# Reshaping a minibinder against Nocardia RNA polymerase subunit beta

A phenylalanine projects from a helix of the target, beside a stretch of mostly small residues and a patch rich in arginine. The target is DNA-directed RNA polymerase subunit beta from Nocardia, possibly a single domain of it, and its partner is a 78-residue minibinder.

Target sequence: MPSIPADTLTSRCEYYRRTCELDAHVQPELQAIIVIANSSLGSITMPAELAARVRLHLQRQGERLGPVISHPRSSRWTFLVRPDIPDDAATFARLFRMQIAVSRTGTQIALPSPVRRHSGFRCWSQAPTGAYRPSGVVVLAAVDACAVPSRRARPVHSA

Starting binder: DEEEEEELFEAFKELLSRLIRLKRRARDDDDDDDDDGEDFDFLMRMAINLFASISRKKFPKHYRPVLRREERIFRRLL

The two are predicted to dock like this:
């Protein structure tokens, strides 16, 4: 197995900054790596089952996939996106009922860390391949395409 | 438009209740499980989204006392 020389908090953070254009910062007290959501970076977190269908749908539509973080212990995935989602009440109420969260500017987004204990075992289910991030609206359209129209089944509870 | 505002407010109240319960469990559980932290962070993100929308809306007068109470609870969670 090839040695990854210095896969540490610092080296992983530098990789995110230089190669992925993610302005990552180390939080030493938590041994975590975070970015702050801003005008060019946002996130959409949803249950893993839905997320897997969304990824397949995007692939079938010919959309380039962006980075996707898996949260295995909470069974959720986080899509990194360009934050273009309209801020309207009906949208956020609907997203809440589907157990989907969207980051807002100024909030933290945790990235996979080589220090497993404090990262919650976050890992890339789709590794970044550069600076590309899809439109958040495109991801949410895929969510709508993958969700059952109306009330065939509603999530009653989550974790 | 009133239906949307009512949905938003009820969703916000439900989120705050869940956040309070998760915060209590984290405080009482010495066998710390990072899953509770990720659930808390997730729900907190949703609450921030809903609060930003609520803060921009003008609710009918009868919502005002309840909205102020929920806003205080939310700010204590931040």
């Amino acid at each position: 197995m090839p040695s990854i020389p210095a896969d540490t908090l610092t080296s992983r953070c530098e990789y995110y900054r230089r190669t992925c254009e993610l302005d990552a910062h180390v939080q030493p007290e938590l041994q975590a790596i975070i970015v702050i959501a801003n005008s060019s970076l946002g996130s959409i977190t949803m249950p893993a089952e839905l997320a897997a269908r969304v990824r397949l749908h995007l692939q079938r539509q010919g959309e380039r996939l962006g980075p996707v973080i898996s949260h295995p212990r909470s069974s959720r995935w986080t899509f990194l996106v360009r934050p273009d989602i309209p801020d309207d009440a009906a949208t956020f109420a609907r997203l809440f009922r589907m157990q989907i969260a969207v980051s807002r500017t100024g909030t933290q987004i945790a990235l996979p860390s080589p220090v497993r204990r404090h990262s919650g075992f976050r890992c890339w289910s789709q590794a970044p391949t550069g600076a590309y991030r899809p439109s958040g609206v495109v991801v949410l359209a895929a969510v709508d395409a993958c969700a059952v129209p109306s009330r065939r089944a509603r999530p009653v509870h989550s974790a | 438009d009133e239906e949307e505002e009512e949905e938003l407010f009820e969703a916000f109240k439900e989120l705050l209740s869940r956040l309070i319960r998760l915060k209590r469990r984290a405080r009482d559980d010495d066998d710390d499980d990072d899953d509770d932290g990720e659930d808390f962070d997730f729900l907190m993100r949703m609450a921030i989204n809903l609060f930003a929308s609520i803060s921009r809306k003008k609710f009918p007068k009868h919502y005002r006392p309840v909205l102020r109470r929920e806003e205080r609870i939310f700010r204590r969670l931040l």

All structures and all rises or falls in binding are computed, with no measurement to confirm them.

That phenylalanine, target F96, meets both the binder's first and second helices. The second supplies most of the interface, running from target R73, R76 and R122, across A101, to F92 and D87. Each trial makes swaps in the best binder so far, called the template.

## Trial 1: R45→L and M46→L

Binder R45 lies along target A101, V102 and S103 and hydrogen-bonds to the Q108 backbone. Binder M46 touches target F96, I100 and A101.

Computed binding goes up sharply, and this design becomes the template. L45 keeps the packing without the hydrogen bond, while L46 sits on target Q99 and A101. The binder shifts, pairing its E4 with target R97. Compact hydrophobic side chains may suit this stretch, though neither swap can be credited alone.

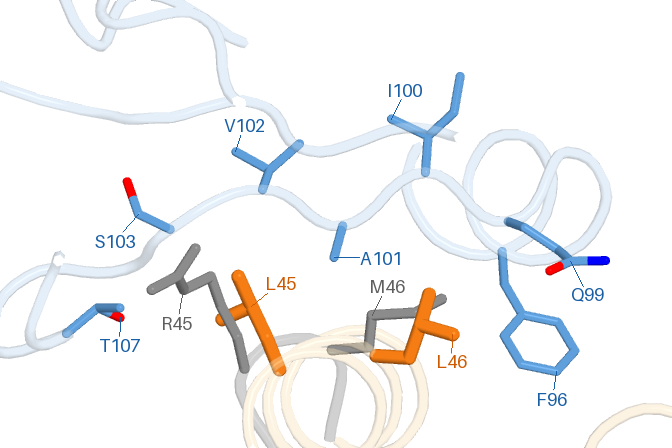
R45→L and M46→L near target F96, A101 and S103, with old side chains gray, new ones orange and target residues blue. The close-ups each come from a single predicted structure, whose polar contacts are dashed; the text counts only contacts that most of the models share.

## Trial 2: L43→D, L50→D and S53→Y

Binder L43 has no regular partner, L50 rests on target F96, and S53 touches target A89 and hydrogen-bonds to its backbone.

The modelled interface deteriorates severely, leaving no reliable binding arrangement. A carboxylate beside an aromatic ring is a plausible cause, since charges resist losing their water. Tyrosine may also overcrowd the serine's space.

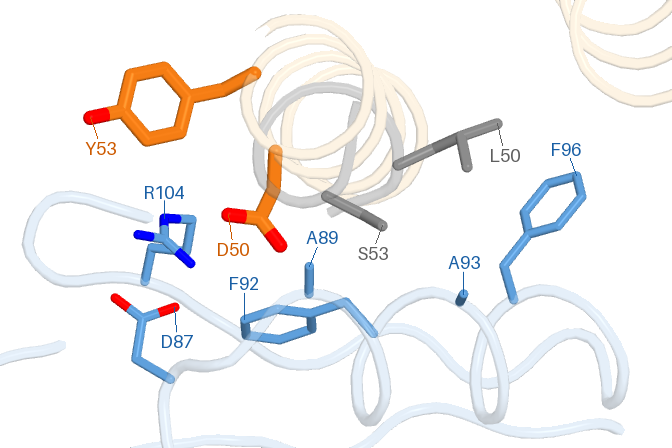
S53→Y and L50→D, laid onto the earlier design's pose, near target A89, F92 and F96.

## Trial 3: A11→V and E38→L

Binder A11 touches target F96, while binder E38 lies against target H71 and forms a salt bridge with R122.

Computed binding goes down steeply, and the binder cannot be placed with confidence. Leucine cannot replace the charge pair, and the branched valine may fit its helix poorly. Either could contribute.

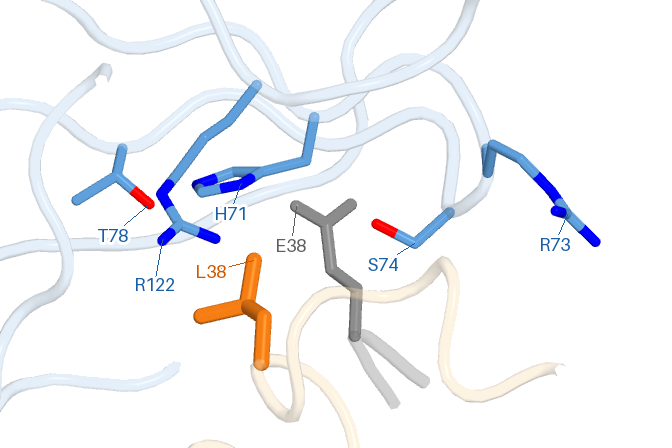
E38→L beside target H71, S74 and R122.

## Trial 4: D34→E and G37→R

Binder D34 only grazes target R73, and binder G37 makes no lasting contact.

The modelled interface improves, so both swaps enter the template. E34 packs against target F121 and pairs with R122, while R37 brushes target L30. Glutamate's extra methylene probably supplies useful reach, and both new residues generally favor a helix more than those they replace.

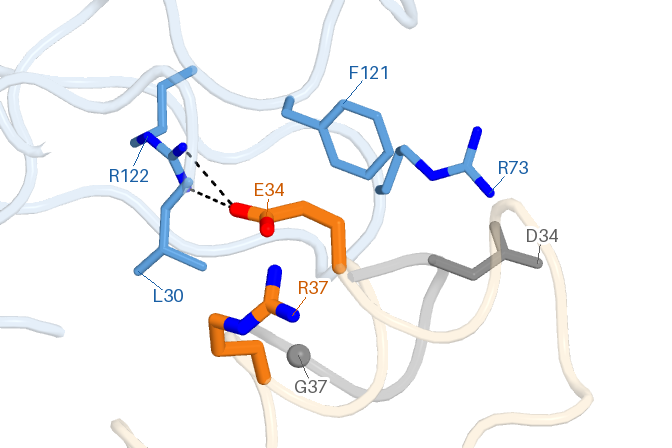
D34→E and G37→R with target L30, F121 and R122.

## Trial 5: E38→D and R56→Q

Binder E38 hydrogen-bonds to target H71 and pairs with R122. Binder R56 forms a salt bridge with target D87, although it also sits near the positive target R104.

Computed binding goes down, and the template stands. D38 keeps both partners, and Q56 moves to target D88 and A89. The D87 bridge disappears, as do those from binder E34 to target R122 and binder D39 to target R76. Reduced charge pairing may explain the decline.

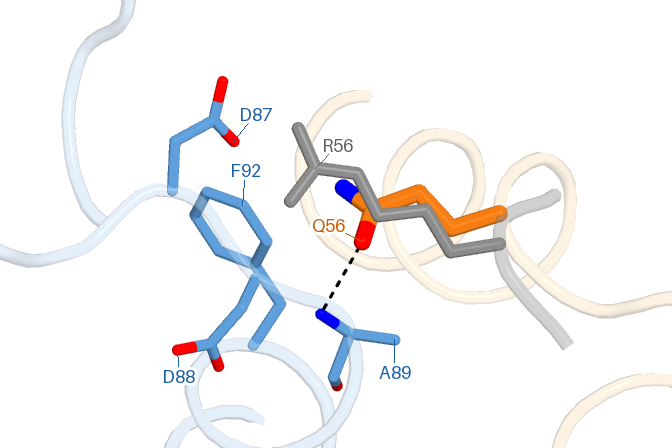
R56→Q beside target D87, D88 and A89.

## Trial 6: A11→G, D31→P and L45→Q

Binder A11 contacts target F96, the binder's loop residue D31 skims target R117, and binder L45 covers target A101, V102, S103 and T107.

Computed binding goes up, and all three swaps are carried forward. Q45 still lies on target A101 and S103 and adds a hydrogen bond to T107. G11 scarcely reaches target F96, which binder L46 now contacts, and P31 has no steady partner. Glutamine plausibly suits this partly polar surface, but its contribution is not isolated.

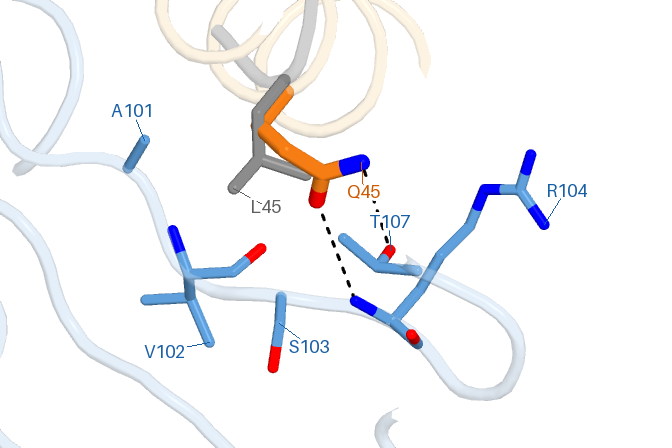
L45→Q with target A101, S103 and T107.

## Trial 7: A52→S and K57→Y

Binder A52 sits against target F92, while binder K57, in a loop, has no consistent contact.

Computed binding is essentially unchanged, and neither swap is kept. S52 hydrogen-bonds to target D87, and Y57 lightly touches target A89 and A93. Exchanging a small nonpolar contact for a polar one may be an even trade.

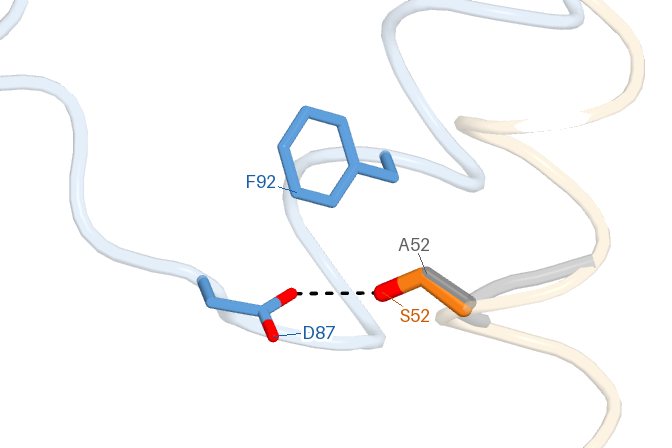
A52→S near target D87 and F92.

## Trial 8: E38→D and K57→Y

Binder E38 engages target H71 and R122, whereas binder K57 lacks a stable partner.

The modelled interface deteriorates, so the template is retained. D38 preserves its partners and Y57 makes only glancing contact, but binder R37, L46 and A52 lose their packing against target L30, Q99 and F92, respectively. Because K57→Y was tolerated in trial 7, suspicion falls on aspartate, whose shorter reach may strain the surrounding fit.

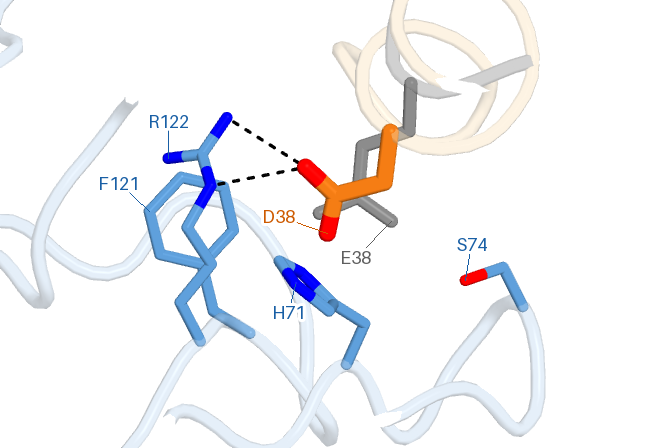
E38→D beside target H71 and R122.

## Trial 9: L43→Y and R56→Q

Binder L43 makes no regular contact. Binder R56 pairs with target D87 and leans on A89.

The modelled interface holds level, and the template stays. Y43 hydrogen-bonds to target R76, and Q56 to the backbone of target A89. Either the D87 salt bridge is dispensable or these new bonds offset its loss.

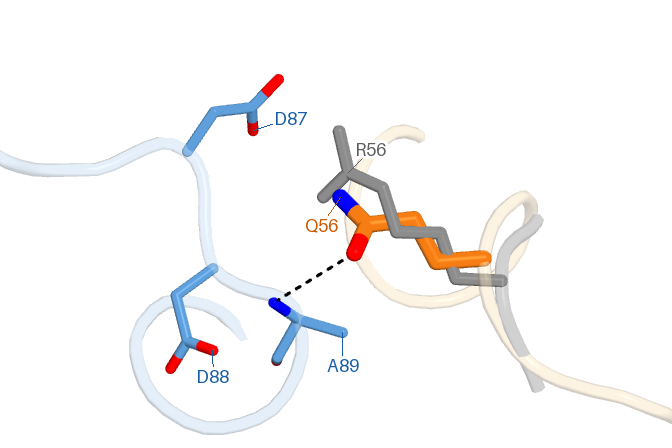
R56→Q with target D87, D88 and A89.

## Trial 10: L50→E and A52→F

Binder L50 and A52 rest on target F96 and F92, respectively.

Computed binding goes far down, with no dependable pose remaining. As in trial 2, an acid replaces the leucine facing target F96, suggesting that this position needs a hydrophobic side chain. Phenylalanine may also be too large for the alanine's place.

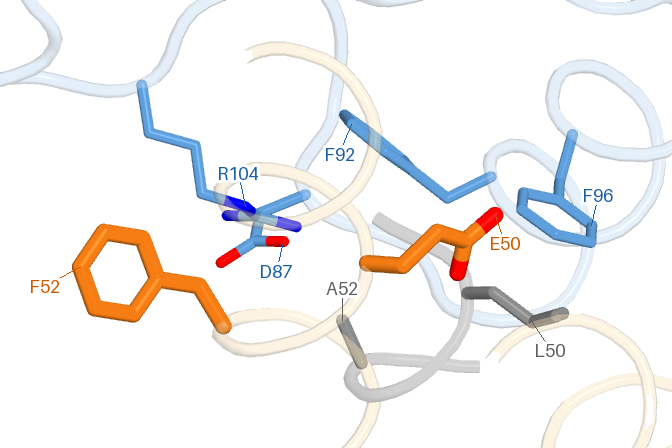
L50→E and A52→F near target F92 and F96.

## Trial 11: D35→Y and N49→Y

Binder D35 forms a salt bridge with target R73 and touches F121. Binder N49 contacts target F92 and V102, hydrogen-bonding to the latter's backbone.

The modelled interface deteriorates markedly. Y35 touches target R73 without charge pairing. Y49 spreads onto target S103 and R104, its backbone bond moving to S103, and binder Q45 loses its bond to target T107. Broader contact apparently cannot replace well-placed polar groups.

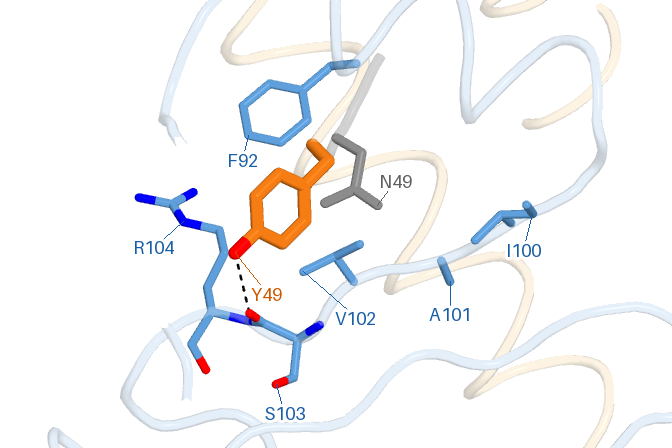
N49→Y with target F92, V102, S103 and R104.

## Trial 12: L46→A and S53→A

Binder L46 fits against target F96, Q99 and A101. Binder S53 touches target A89 and F92 and bonds to the A89 backbone.

Here computed binding goes down heavily. A46 reaches only target A101, and A53 only target A89, without the hydrogen bond. The salt bridges of binder E4 and E34 also vanish. Trimming both side chains probably leaves the interface underfilled.

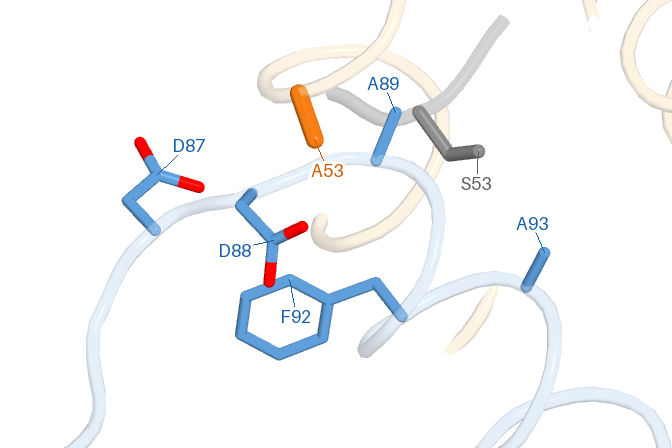
S53→A beside target A89 and F92.

## Trial 13: R37→F and F42→Q

Binder R37 leans on target L30, and binder F42 spans target T45, R76, Q99 and A101.

The modelled interface deteriorates greatly, and no trustworthy pose emerges. Losing the broad ring at binder position 42 is a likely cause, since glutamine offers much less nonpolar surface, though R37→F may share responsibility.

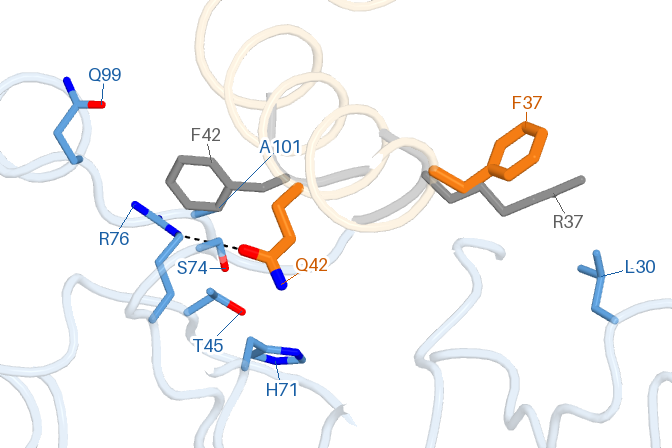
F42→Q and R37→F with target L30, T45, R76, Q99 and A101.

## Trial 14: E38→D, I48→Q and R56→Q

Binder E38 meets target H71 and R122, I48 lies along target R104, and R56 pairs with target D87.

Computed binding goes down. D38 keeps its partners, Q48 only skims target R104 and T107, and Q56 hydrogen-bonds to target D87 and A89. Binder R37 leaves target L30 and approaches the like-charged R122. Trials 5, 8 and 14 all decline with aspartate at binder position 38, suggesting that length matters even when the salt bridge survives.

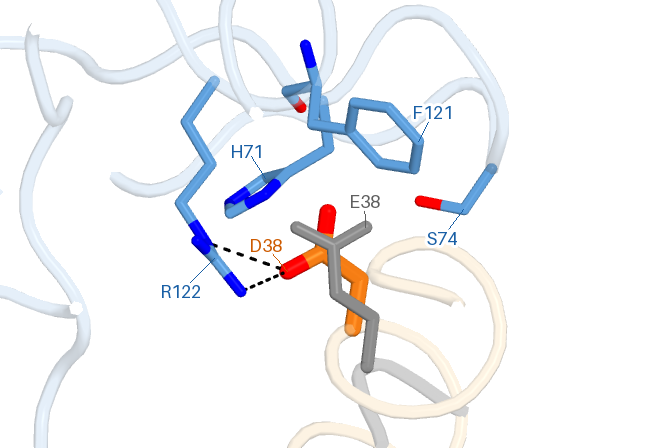
E38→D near target H71, F121 and R122.

## Trial 15: R37→M and E38→A

Binder R37 contacts target L30, while binder E38 holds target H71 by a hydrogen bond and R122 by a salt bridge.

The result is a large deterioration of the modelled interface. M37 finds no steady partner, A38 merely brushes target S74, and binder E34 also loses its salt bridge. Target R122 is thus deprived of both acids, probably a major cost.

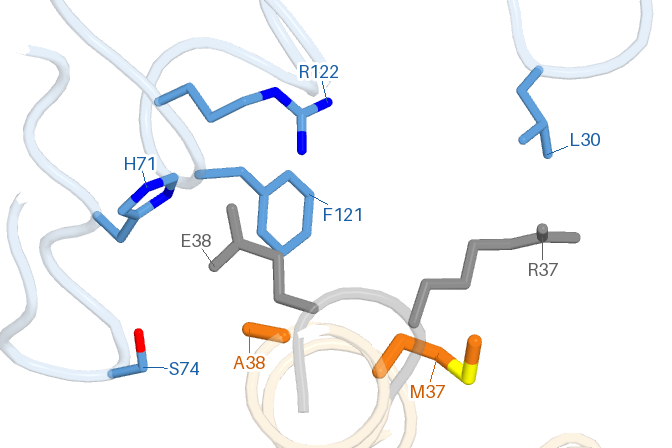
E38→A and R37→M with target L30, H71, S74 and R122.

## Trial 16: E34→D and R37→M

Binder E34 lies against target H118 and F121 and pairs with R122. Binder R37 rests on target L30.

With these swaps, computed binding goes down. D34 still touches target F121 but pairs with R117 instead, and M37 again lacks a contact. The decline is milder than in trial 15, which shares R37→M, so shortening binder E34 appears less costly than removing the acid at 38.

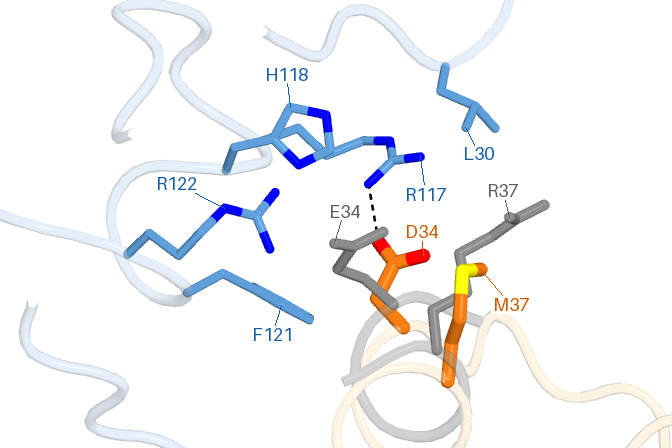
E34→D and R37→M near target L30, R117, F121 and R122.

## Trial 17: F42→M, Q45→S and N49→V

Binder F42 covers target T45, R76, Q99 and A101. Binder Q45 and N49 hydrogen-bond to target T107 and the V102 backbone, respectively.

Computed binding goes down sharply, and the binder shifts. M42 contacts target A101 and T107, S45 hardly reaches the target, and V49 sits on target F92 and R104. Both hydrogen bonds are gone. Together, the original three side chains probably keep the helix in register.

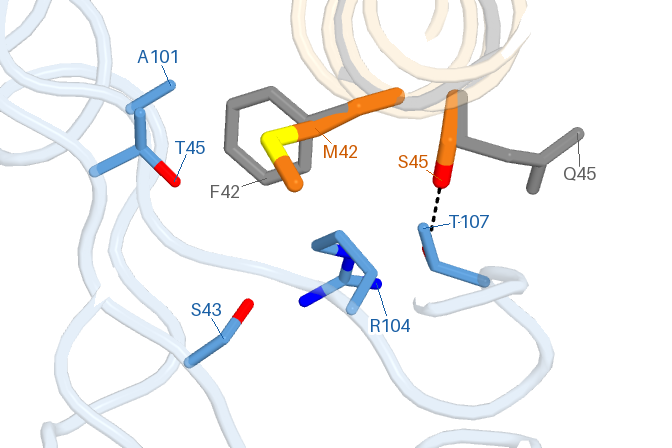
F42→M and Q45→S, with the old binder laid onto the new pose, near target T45, A101 and T107.

## Trial 18: E34→M and L46→G

Binder E34 engages target H118, F121 and R122, and binder L46 nestles against target F96, Q99 and A101.

The modelled interface deteriorates drastically, leaving the binder's placement uncertain. Methionine cannot form a salt bridge, while glycine removes packing and may loosen the helix. This agrees with trial 12, where binder position 46 also shrinks.

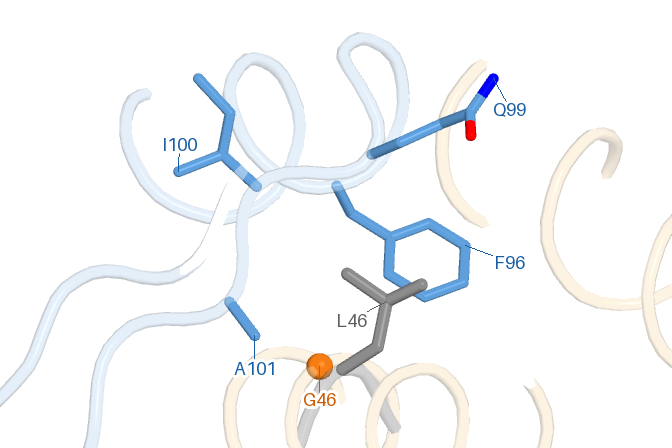
L46→G beside target F96, Q99 and A101.

## What the target asks of a binder

The best design comes from trial 6. It carries A11→G, D31→P, D34→E, G37→R, R45→Q and M46→L, with a confidently predicted interface and computed binding far above the start.

Final binder: DEEEEEELFEGFKELLSRLIRLKRRARDDDPDDEDDREDFDFLMQLAINLFASISRKKFPKHYRPVLRREERIFRRLL

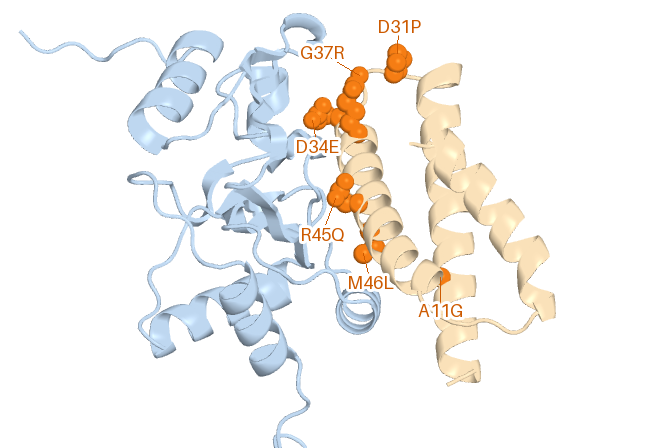
The whole final complex, with the target pale blue, the binder pale orange and side chains that differ from the start as orange spheres.

Because swaps come in groups, the preferences at single positions are inferences. The predictions favor a helix that presents acids to the target's basic patch: binder E34 and E38 to target R122, D35 to target R73, and D39 to target R76. Glutamate's reach is preferred at both 34 and 38.

In the middle, they favor an aromatic ring at binder position 42 and leucines at 46 and 50 against target F96. Alongside, binder Q45, N49 and S53 provide neutral hydrogen bonds to target T107 and the backbones of V102 and A89. Binder positions 43, 56 and 57 appear more tolerant.

The predictions disfavor acids at binder position 50, tiny side chains at 46, loss of the ring at 42, bulky aromatics at 49, 52 or 53, and removal of the charges facing target R73 and R122.